# Editing a minibinder against GMP synthase subunit A

The surface this binder covers is made of several loops, one side of a helix and a small piece of strand, and it mixes aromatic, polar and positively charged side chains. It belongs to an archaeal protein, GMP synthase [glutamine-hydrolyzing] subunit A.

Target sequence: MKIYIIDNGGQWTHREWRTVRDLGVDSTIVPNTVDADVLADADGIILSGGPASIESEISKLGNIKEYMHRYNYPVLGICVGAQFIAIDSGGRVSKALHAEYGKKIVNFTSKDGIFYNIPDSINAWENHNDEIKSISDDYIICAYSDTCRVQAFYHKNRDIFGVQFHPEVNNTEHGTTIFKNFIEKCRR

Starting minibinder, 64 residues: QNGPPTARDRALFRRILRQAGFDDEDFDHFYERNKEKSVDEFMRILAKTFGLDFEDIRYNYLNR

This is the structural model for those sequences.
Amino acid sequence: MKIYIIDNGGQWTHREWRTVRDLGVDSTIVPNTVDADVLADADGIILSGGPASIESEISKLGNIKEYMHRYNYPVLGICVGAQFIAIDSGGRVSKALHAEYGKKIVNFTSKDGIFYNIPDSINAWENHNDEIKSISDDYIICAYSDTCRVQAFYHKNRDIFGVQFHPEVNNTEHGTTIFKNFIEKCRR
Amino acid sequence: QNGPPTARDRALFRRILRQAGFDDEDFDHFYERNKEKSVDEFMRILAKTFGLDFEDIRYNYLNR
Repeated sequence: MKIYIIDNGGQWTHREWRTVRDLGVDSTIVPNTVDADVLADADGIILSGGPASIESEISKLGNIKEYMHRYNYPVLGICVGAQFIAIDSGGRVSKALHAEYGKKIVNFTSKDGIFYNIPDSINAWENHNDEIKSISDDYIICAYSDTCRVQAFYHKNRDIFGVQFHPEVNNTEHGTTIFKNFIEKCRR
Repeated sequence: QNGPPTARDRALFRRILRQAGFDDEDFDHFYERNKEKSVDEFMRILAKTFGLDFEDIRYNYLNR
């Protein structure tokens, strides 16, 4: 099994790579500018976080639209990666009313997709200035916080998942379980 | 606001992260991503990224 971590310039990309590796899976970080043919052997991809403001700087996310659509592997978007999935669906992302930084309580309304075997509420690490305002009805919104309506979602029919928080950071409770559940989706 | 972190600054900040319970891989990735920034901006991002107190980091830097 091979999972690529798509580097969008985030501070925690190495932990996404390390978490997948430590779960026994071949993990490789690649720039968001590699030709999509590089991903031909992927069993799944992770769209990492990054500093880009999606509203004004979407070009800094390079080729990730193509990576999502070229192949049928599962996709997990983290932070800006999740915001991109929302935009790609026809949704909206804009500046959050209250930027989230540090530990926040995230509440799950559904634990389908990759969110099974975790509590209904977790402390999660947040570091974002933008938030998802809407996402296509092809997705189920399945988590929120007091200050951010869309904390997690999954596609109704495809293995496409998003989280606004950072499951790769030690301060996120059950983050490793989310990665394990994603890896299970990547098994064929 | 100064130039990028020096080698001495790098060693200090690595030690700060170790004392906070982070490993050298966490620091080395952070350093590579932020090494071209001014040392002031580097410290601010370090504090935010790892949940540390910026004023404590700055105090240790000024008294290194």

The target's loops supply G9, G10, Q11, W12, Y101, N127, V169 and N171, the helix supplies H14, R15 and R18, and the strand supplies W125. All structures and effects on binding described here are computed, not measured. Each mutant is compared with the parent sequence, the best design up to that point. The first parent is the starting design, which the model cannot place reliably on the target.

1. H29V is predicted to improve binding. The binder now takes up a defined position, with V29, in its second helix, resting against target Q11 and H14. A compact, nonpolar side chain may fit this spot better than the larger, polar histidine ring. This mutant becomes the parent sequence.

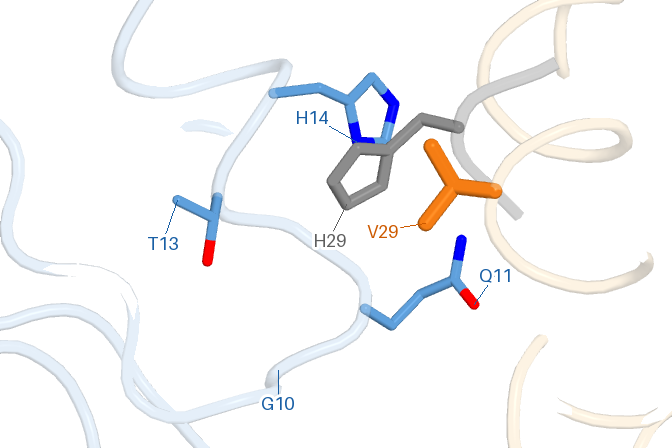
H29V beside target G10, Q11, T13 and H14, with the old side chain in gray, the new one in orange and target residues in blue. Each close-up shows one of several predicted models, with close polar atoms joined by dashes; the discussion ignores those that don't recur across predictions.

2. R10K/K48R/T49A is predicted to impair binding severely. In the parent, binder R10 has no lasting contact with the target, while in the third helix K48 lies against and hydrogen-bonds to target Y101, and T49 touches target Q11. The mutant has no dependable placement. Disturbing those third-helix contacts is a plausible cause, but the edits cannot be judged separately, and none is kept.

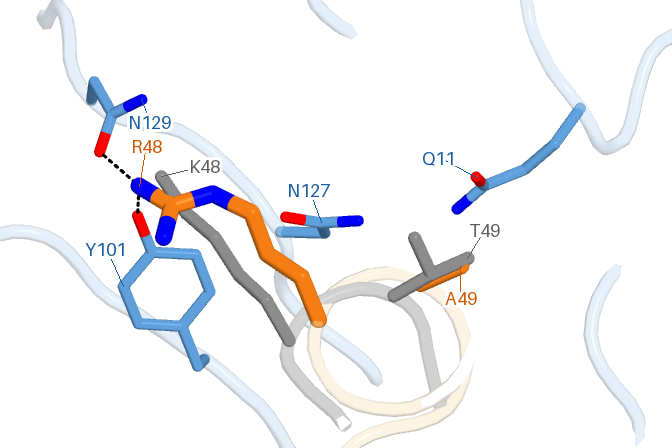
K48R and T49A with target Q11, Y101, N127 and N129.

3. With D23E/E25H/V29S, the modelled interface deteriorates sharply. The parent's loop residue D23 forms salt bridges with target R15 and R18, and its E25 pairs with R18 while leaning on H14. The edits lengthen one acid, remove the other and make position 29 polar. Any of these could explain why docking becomes uncertain, and the parent sequence stays.

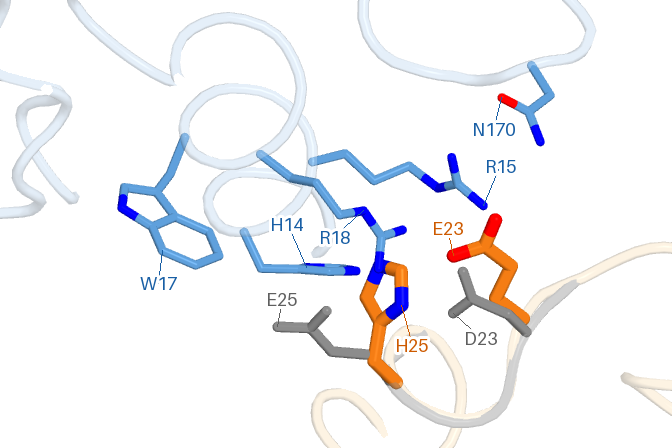
D23E and E25H, laid onto the parent's pose, near target H14, R15 and R18.

4. V29Y is predicted to impair binding. Tyrosine meets target Q11 and H14 just as valine does, but contacts shift around it. Binder R33 gains a salt bridge to target D7, and binder E25 and F30 settle against R18 and Q11, respectively. Meanwhile binder F22 leaves target W125, D23 loses its salt bridge to R15, and D26 loses its backbone hydrogen bond to Q11. The bulky ring seems to push the binder into a poorer fit, so valine stays.

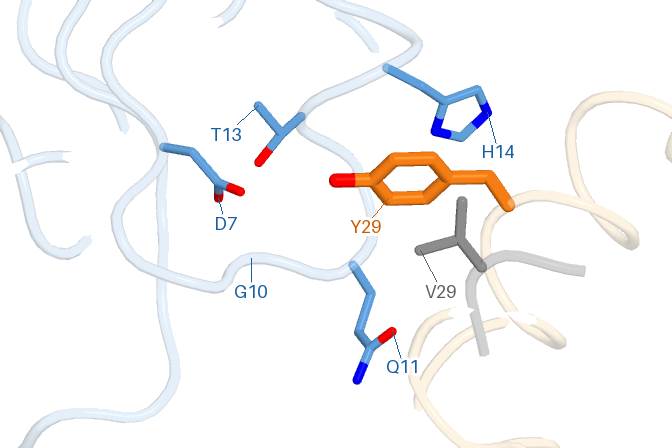
V29Y among target D7, G10, Q11, T13 and H14.

5. T49I causes a large deterioration of the modelled interface. Threonine sits against target Q11, whereas the isoleucine mutant finds no clear binding position. Both side chains are branched, but isoleucine is larger and lacks the hydroxyl, a difference this parent apparently cannot accommodate. The contacts do not show why, and the parent is unchanged.

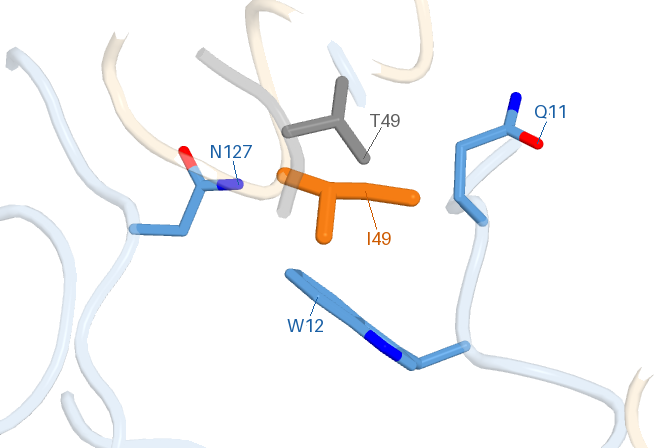
T49I next to target Q11, W12 and N127.

6. F22W/D23N/R33E is predicted to impair binding greatly. In the parent, F22 nestles against target W12 and W125, D23 pairs with the target arginines, and R33 hydrogen-bonds to the backbone of target G9 and G10. Tryptophan needs more room, asparagine cannot form salt bridges, and glutamate cannot donate arginine's hydrogen bonds. Each may contribute to the loss of a defined complex, and all are discarded.

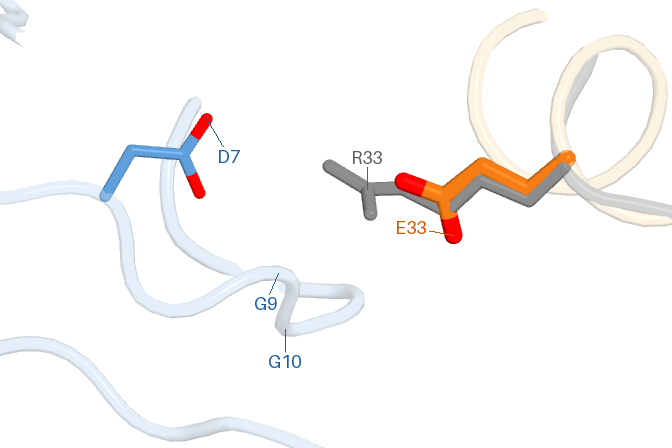
R33E, superimposed on the parent's pose, with target D7, G9 and G10.

7. The modelled interface deteriorates badly with F30T. Binder F30 only grazes target Q11, so direct contact hardly explains why the mutant cannot be placed with confidence. The ring may instead support the binder's own helices, a job for which threonine is small. The parent keeps F30.

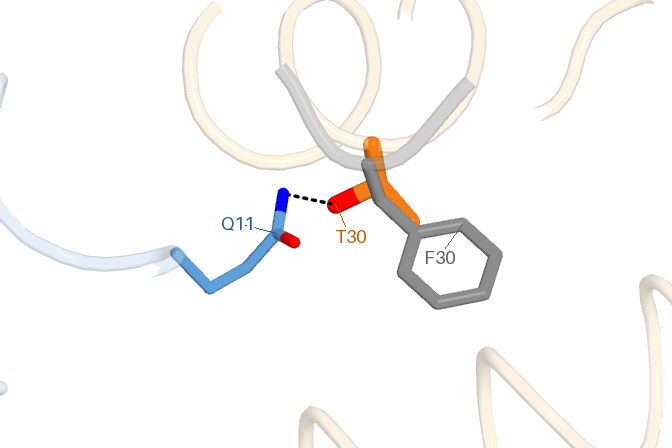
F30T and target Q11.

8. D26Y is predicted to impair binding heavily. From the second helix, D26 makes a salt bridge with target R15, a hydrogen bond to H14 and a backbone hydrogen bond to Q11, and it also touches W12. A large, neutral ring probably cannot replace a short acid in this network. The mutant's orientation is unresolved, and aspartate stays.

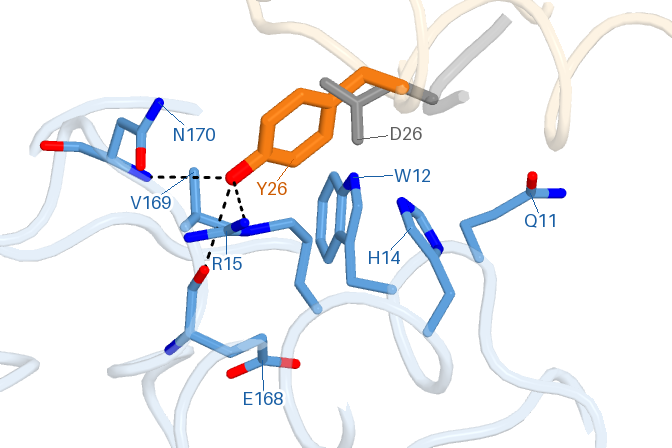
D26Y with nearby target residues, including Q11, W12, H14 and R15.

9. L17V/R33K/T49I is predicted to improve binding greatly. I49 reaches target W12 as well as Q11, plausibly burying more nonpolar surface than threonine. K33 keeps a hydrogen bond to the backbone of target G9 but not G10, and binder K48 loses its hydrogen bond to target Y101. Position 17, in the first helix, has no stable contact before or after. Since T49I alone fares poorly in mutant 5, the gain appears to depend on one or both accompanying edits. All three enter the parent sequence.

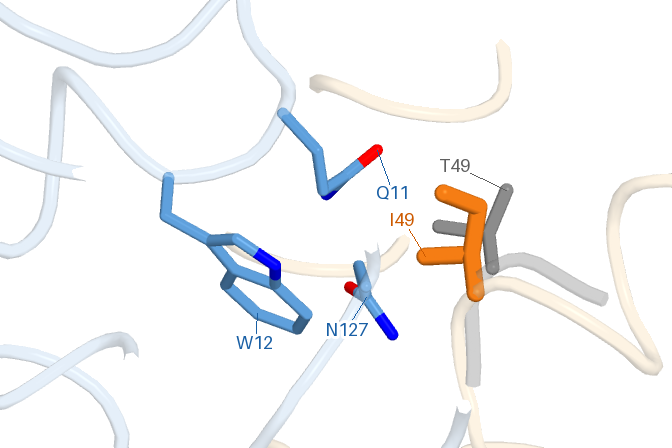
T49I facing target Q11, W12 and N127.

10. With E25T/F30N/I49F, the modelled interface deteriorates steeply. T25 still touches target H14 but gives up the salt bridge to R18. N30 gains a hydrogen bond to target Q11. F49 keeps Q11 and exchanges target W12 for contact with N127 and a backbone hydrogen bond to W125. The new polar contacts apparently fail to make up for the lost charge pair, W12 contact or F30 ring, and the parent stands.

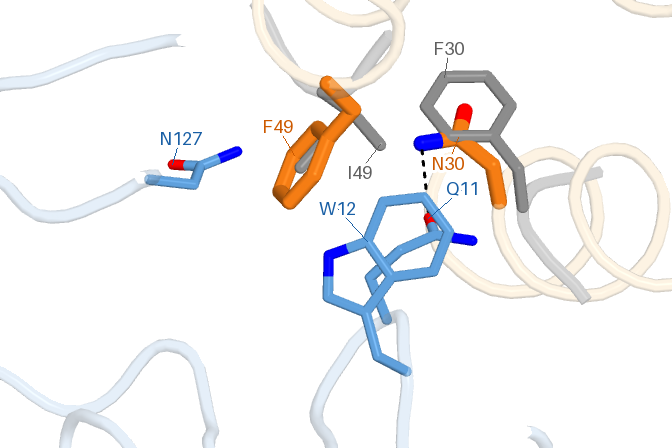
I49F and F30N with target Q11, W12 and N127.

11. L46F leaves predicted binding about the same. Neither leucine nor phenylalanine at this third-helix position engages the target consistently, which may explain the tolerance. The edit is not carried forward.

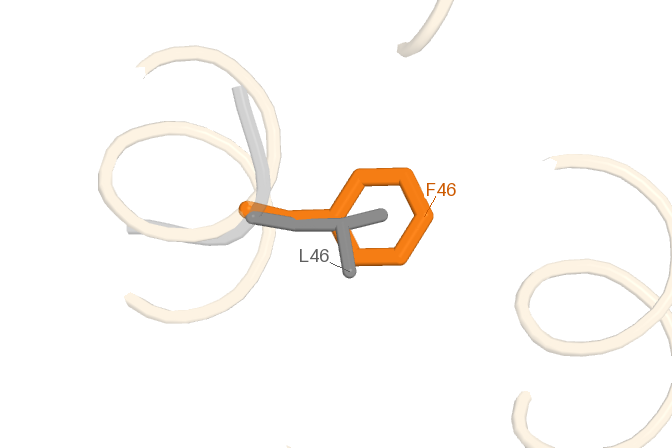
L46F, with no target residue close enough to draw.

12. V29Y/S38D/I49Y is predicted to impair binding severely. Binder S38 lies in a loop without a regular target partner, but V29 and I49 both rest on target Q11, and on H14 and W12, respectively. Two tyrosines may crowd this area, consistent with mutant 4, though their separate effects here are unknown. No reliable complex emerges, and the parent is retained.

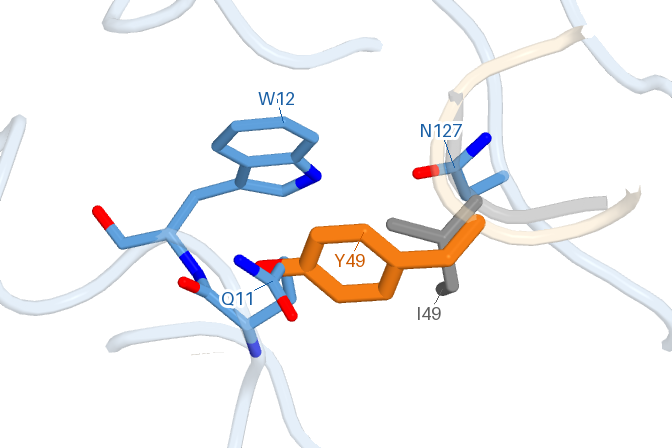
I49Y, overlaid on the parent's pose, beside target Q11, W12 and N127.

13. After E32A, the modelled interface is essentially unchanged. Although position 32 lies in the binder's second helix, neither side chain holds a contact with the target, so its charge appears dispensable. The parent keeps E32.

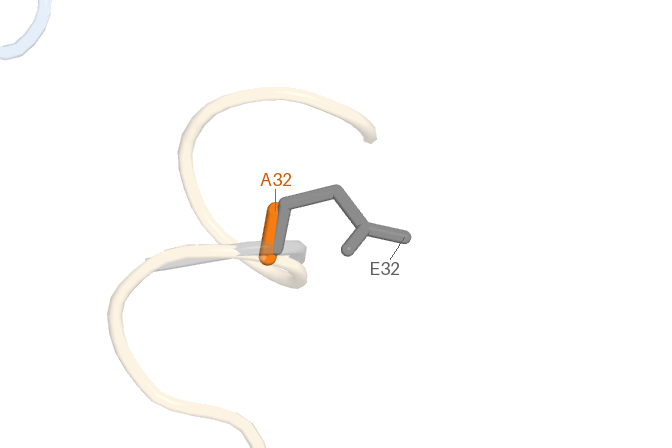
E32A, with no target residue within drawing range.

14. I49S makes the modelled interface deteriorate drastically. Small, polar serine probably cannot cover target Q11 and W12 as isoleucine does, and the binder's placement becomes uncertain. This single edit shows that the prediction for this parent depends on position 49, and isoleucine stays.

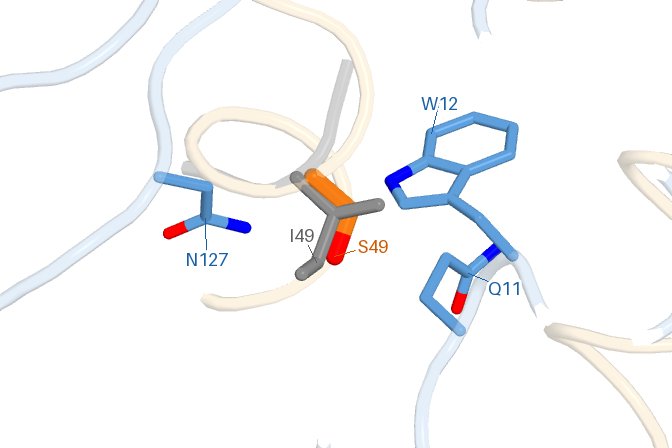
I49S near target Q11, W12 and N127.

15. Q19K/I45D/I57V is predicted to improve binding. These positions lie in the binder's first, third and fourth helices, and none contacts the target steadily before or after, so the contacts do not explain the gain. An indirect effect on shape or charge is possible. The edits are kept together.

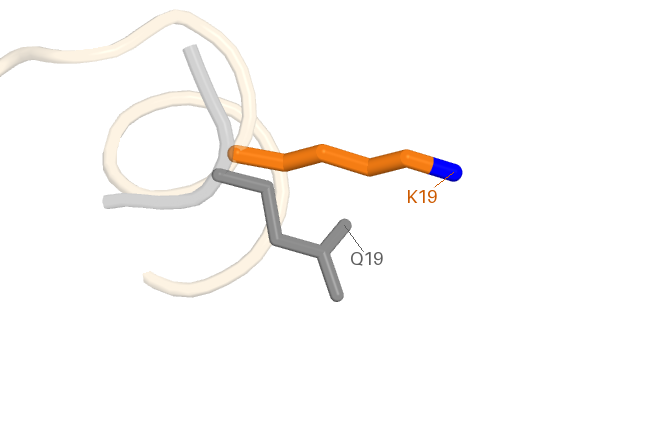
Q19K, with no target residue near enough to show.

Mutant 15 is the best design overall. It carries L17V/Q19K/H29V/R33K/I45D/T49I/I57V, has a confidently modelled interface, and is predicted to bind far better than the starting design.

Final sequence: QNGPPTARDRALFRRIVRKAGFDDEDFDVFYEKNKEKSVDEFMRDLAKIFGLDFEDVRYNYLNR

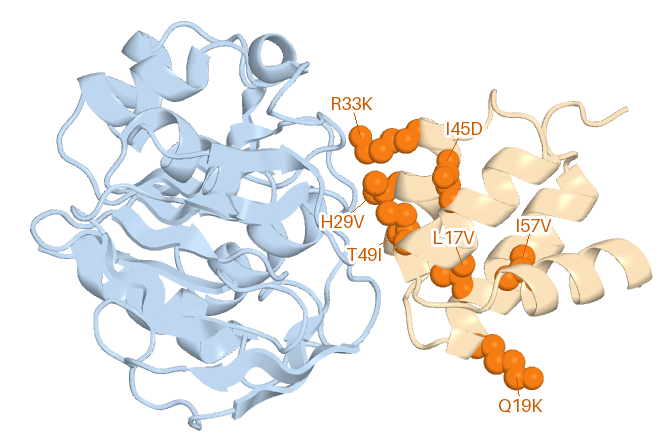
The whole final complex, with the target in pale blue, the binder in pale orange and side chains that differ from the start as orange spheres.

Against this target, the predictions favor a cluster of acids flanked by nonpolar side chains. Binder D23, E25 and D26 complement target R15 and R18, with D26 also engaging Q11, W12 and H14. Aromatic F22 covers target W12 and W125, and binder F50 joins it on W12. Position 29 does best with compact valine against target Q11 and H14. Position 49 does best with isoleucine, though that is seen only with V17 and K33 present. In the final model, I49 touches target Q11 and makes a backbone hydrogen bond to N127. Binder K33 supplies a hydrogen bond to the backbone of target G9, and the long side chain of K48 lies against target Y101.

The predictions disfavor tyrosine at binder position 26 or 29, serine at 49, and loss of the F30 ring, despite its slight contact. Mutants that alter D23 or E25 also fare poorly, although always in combination with other edits.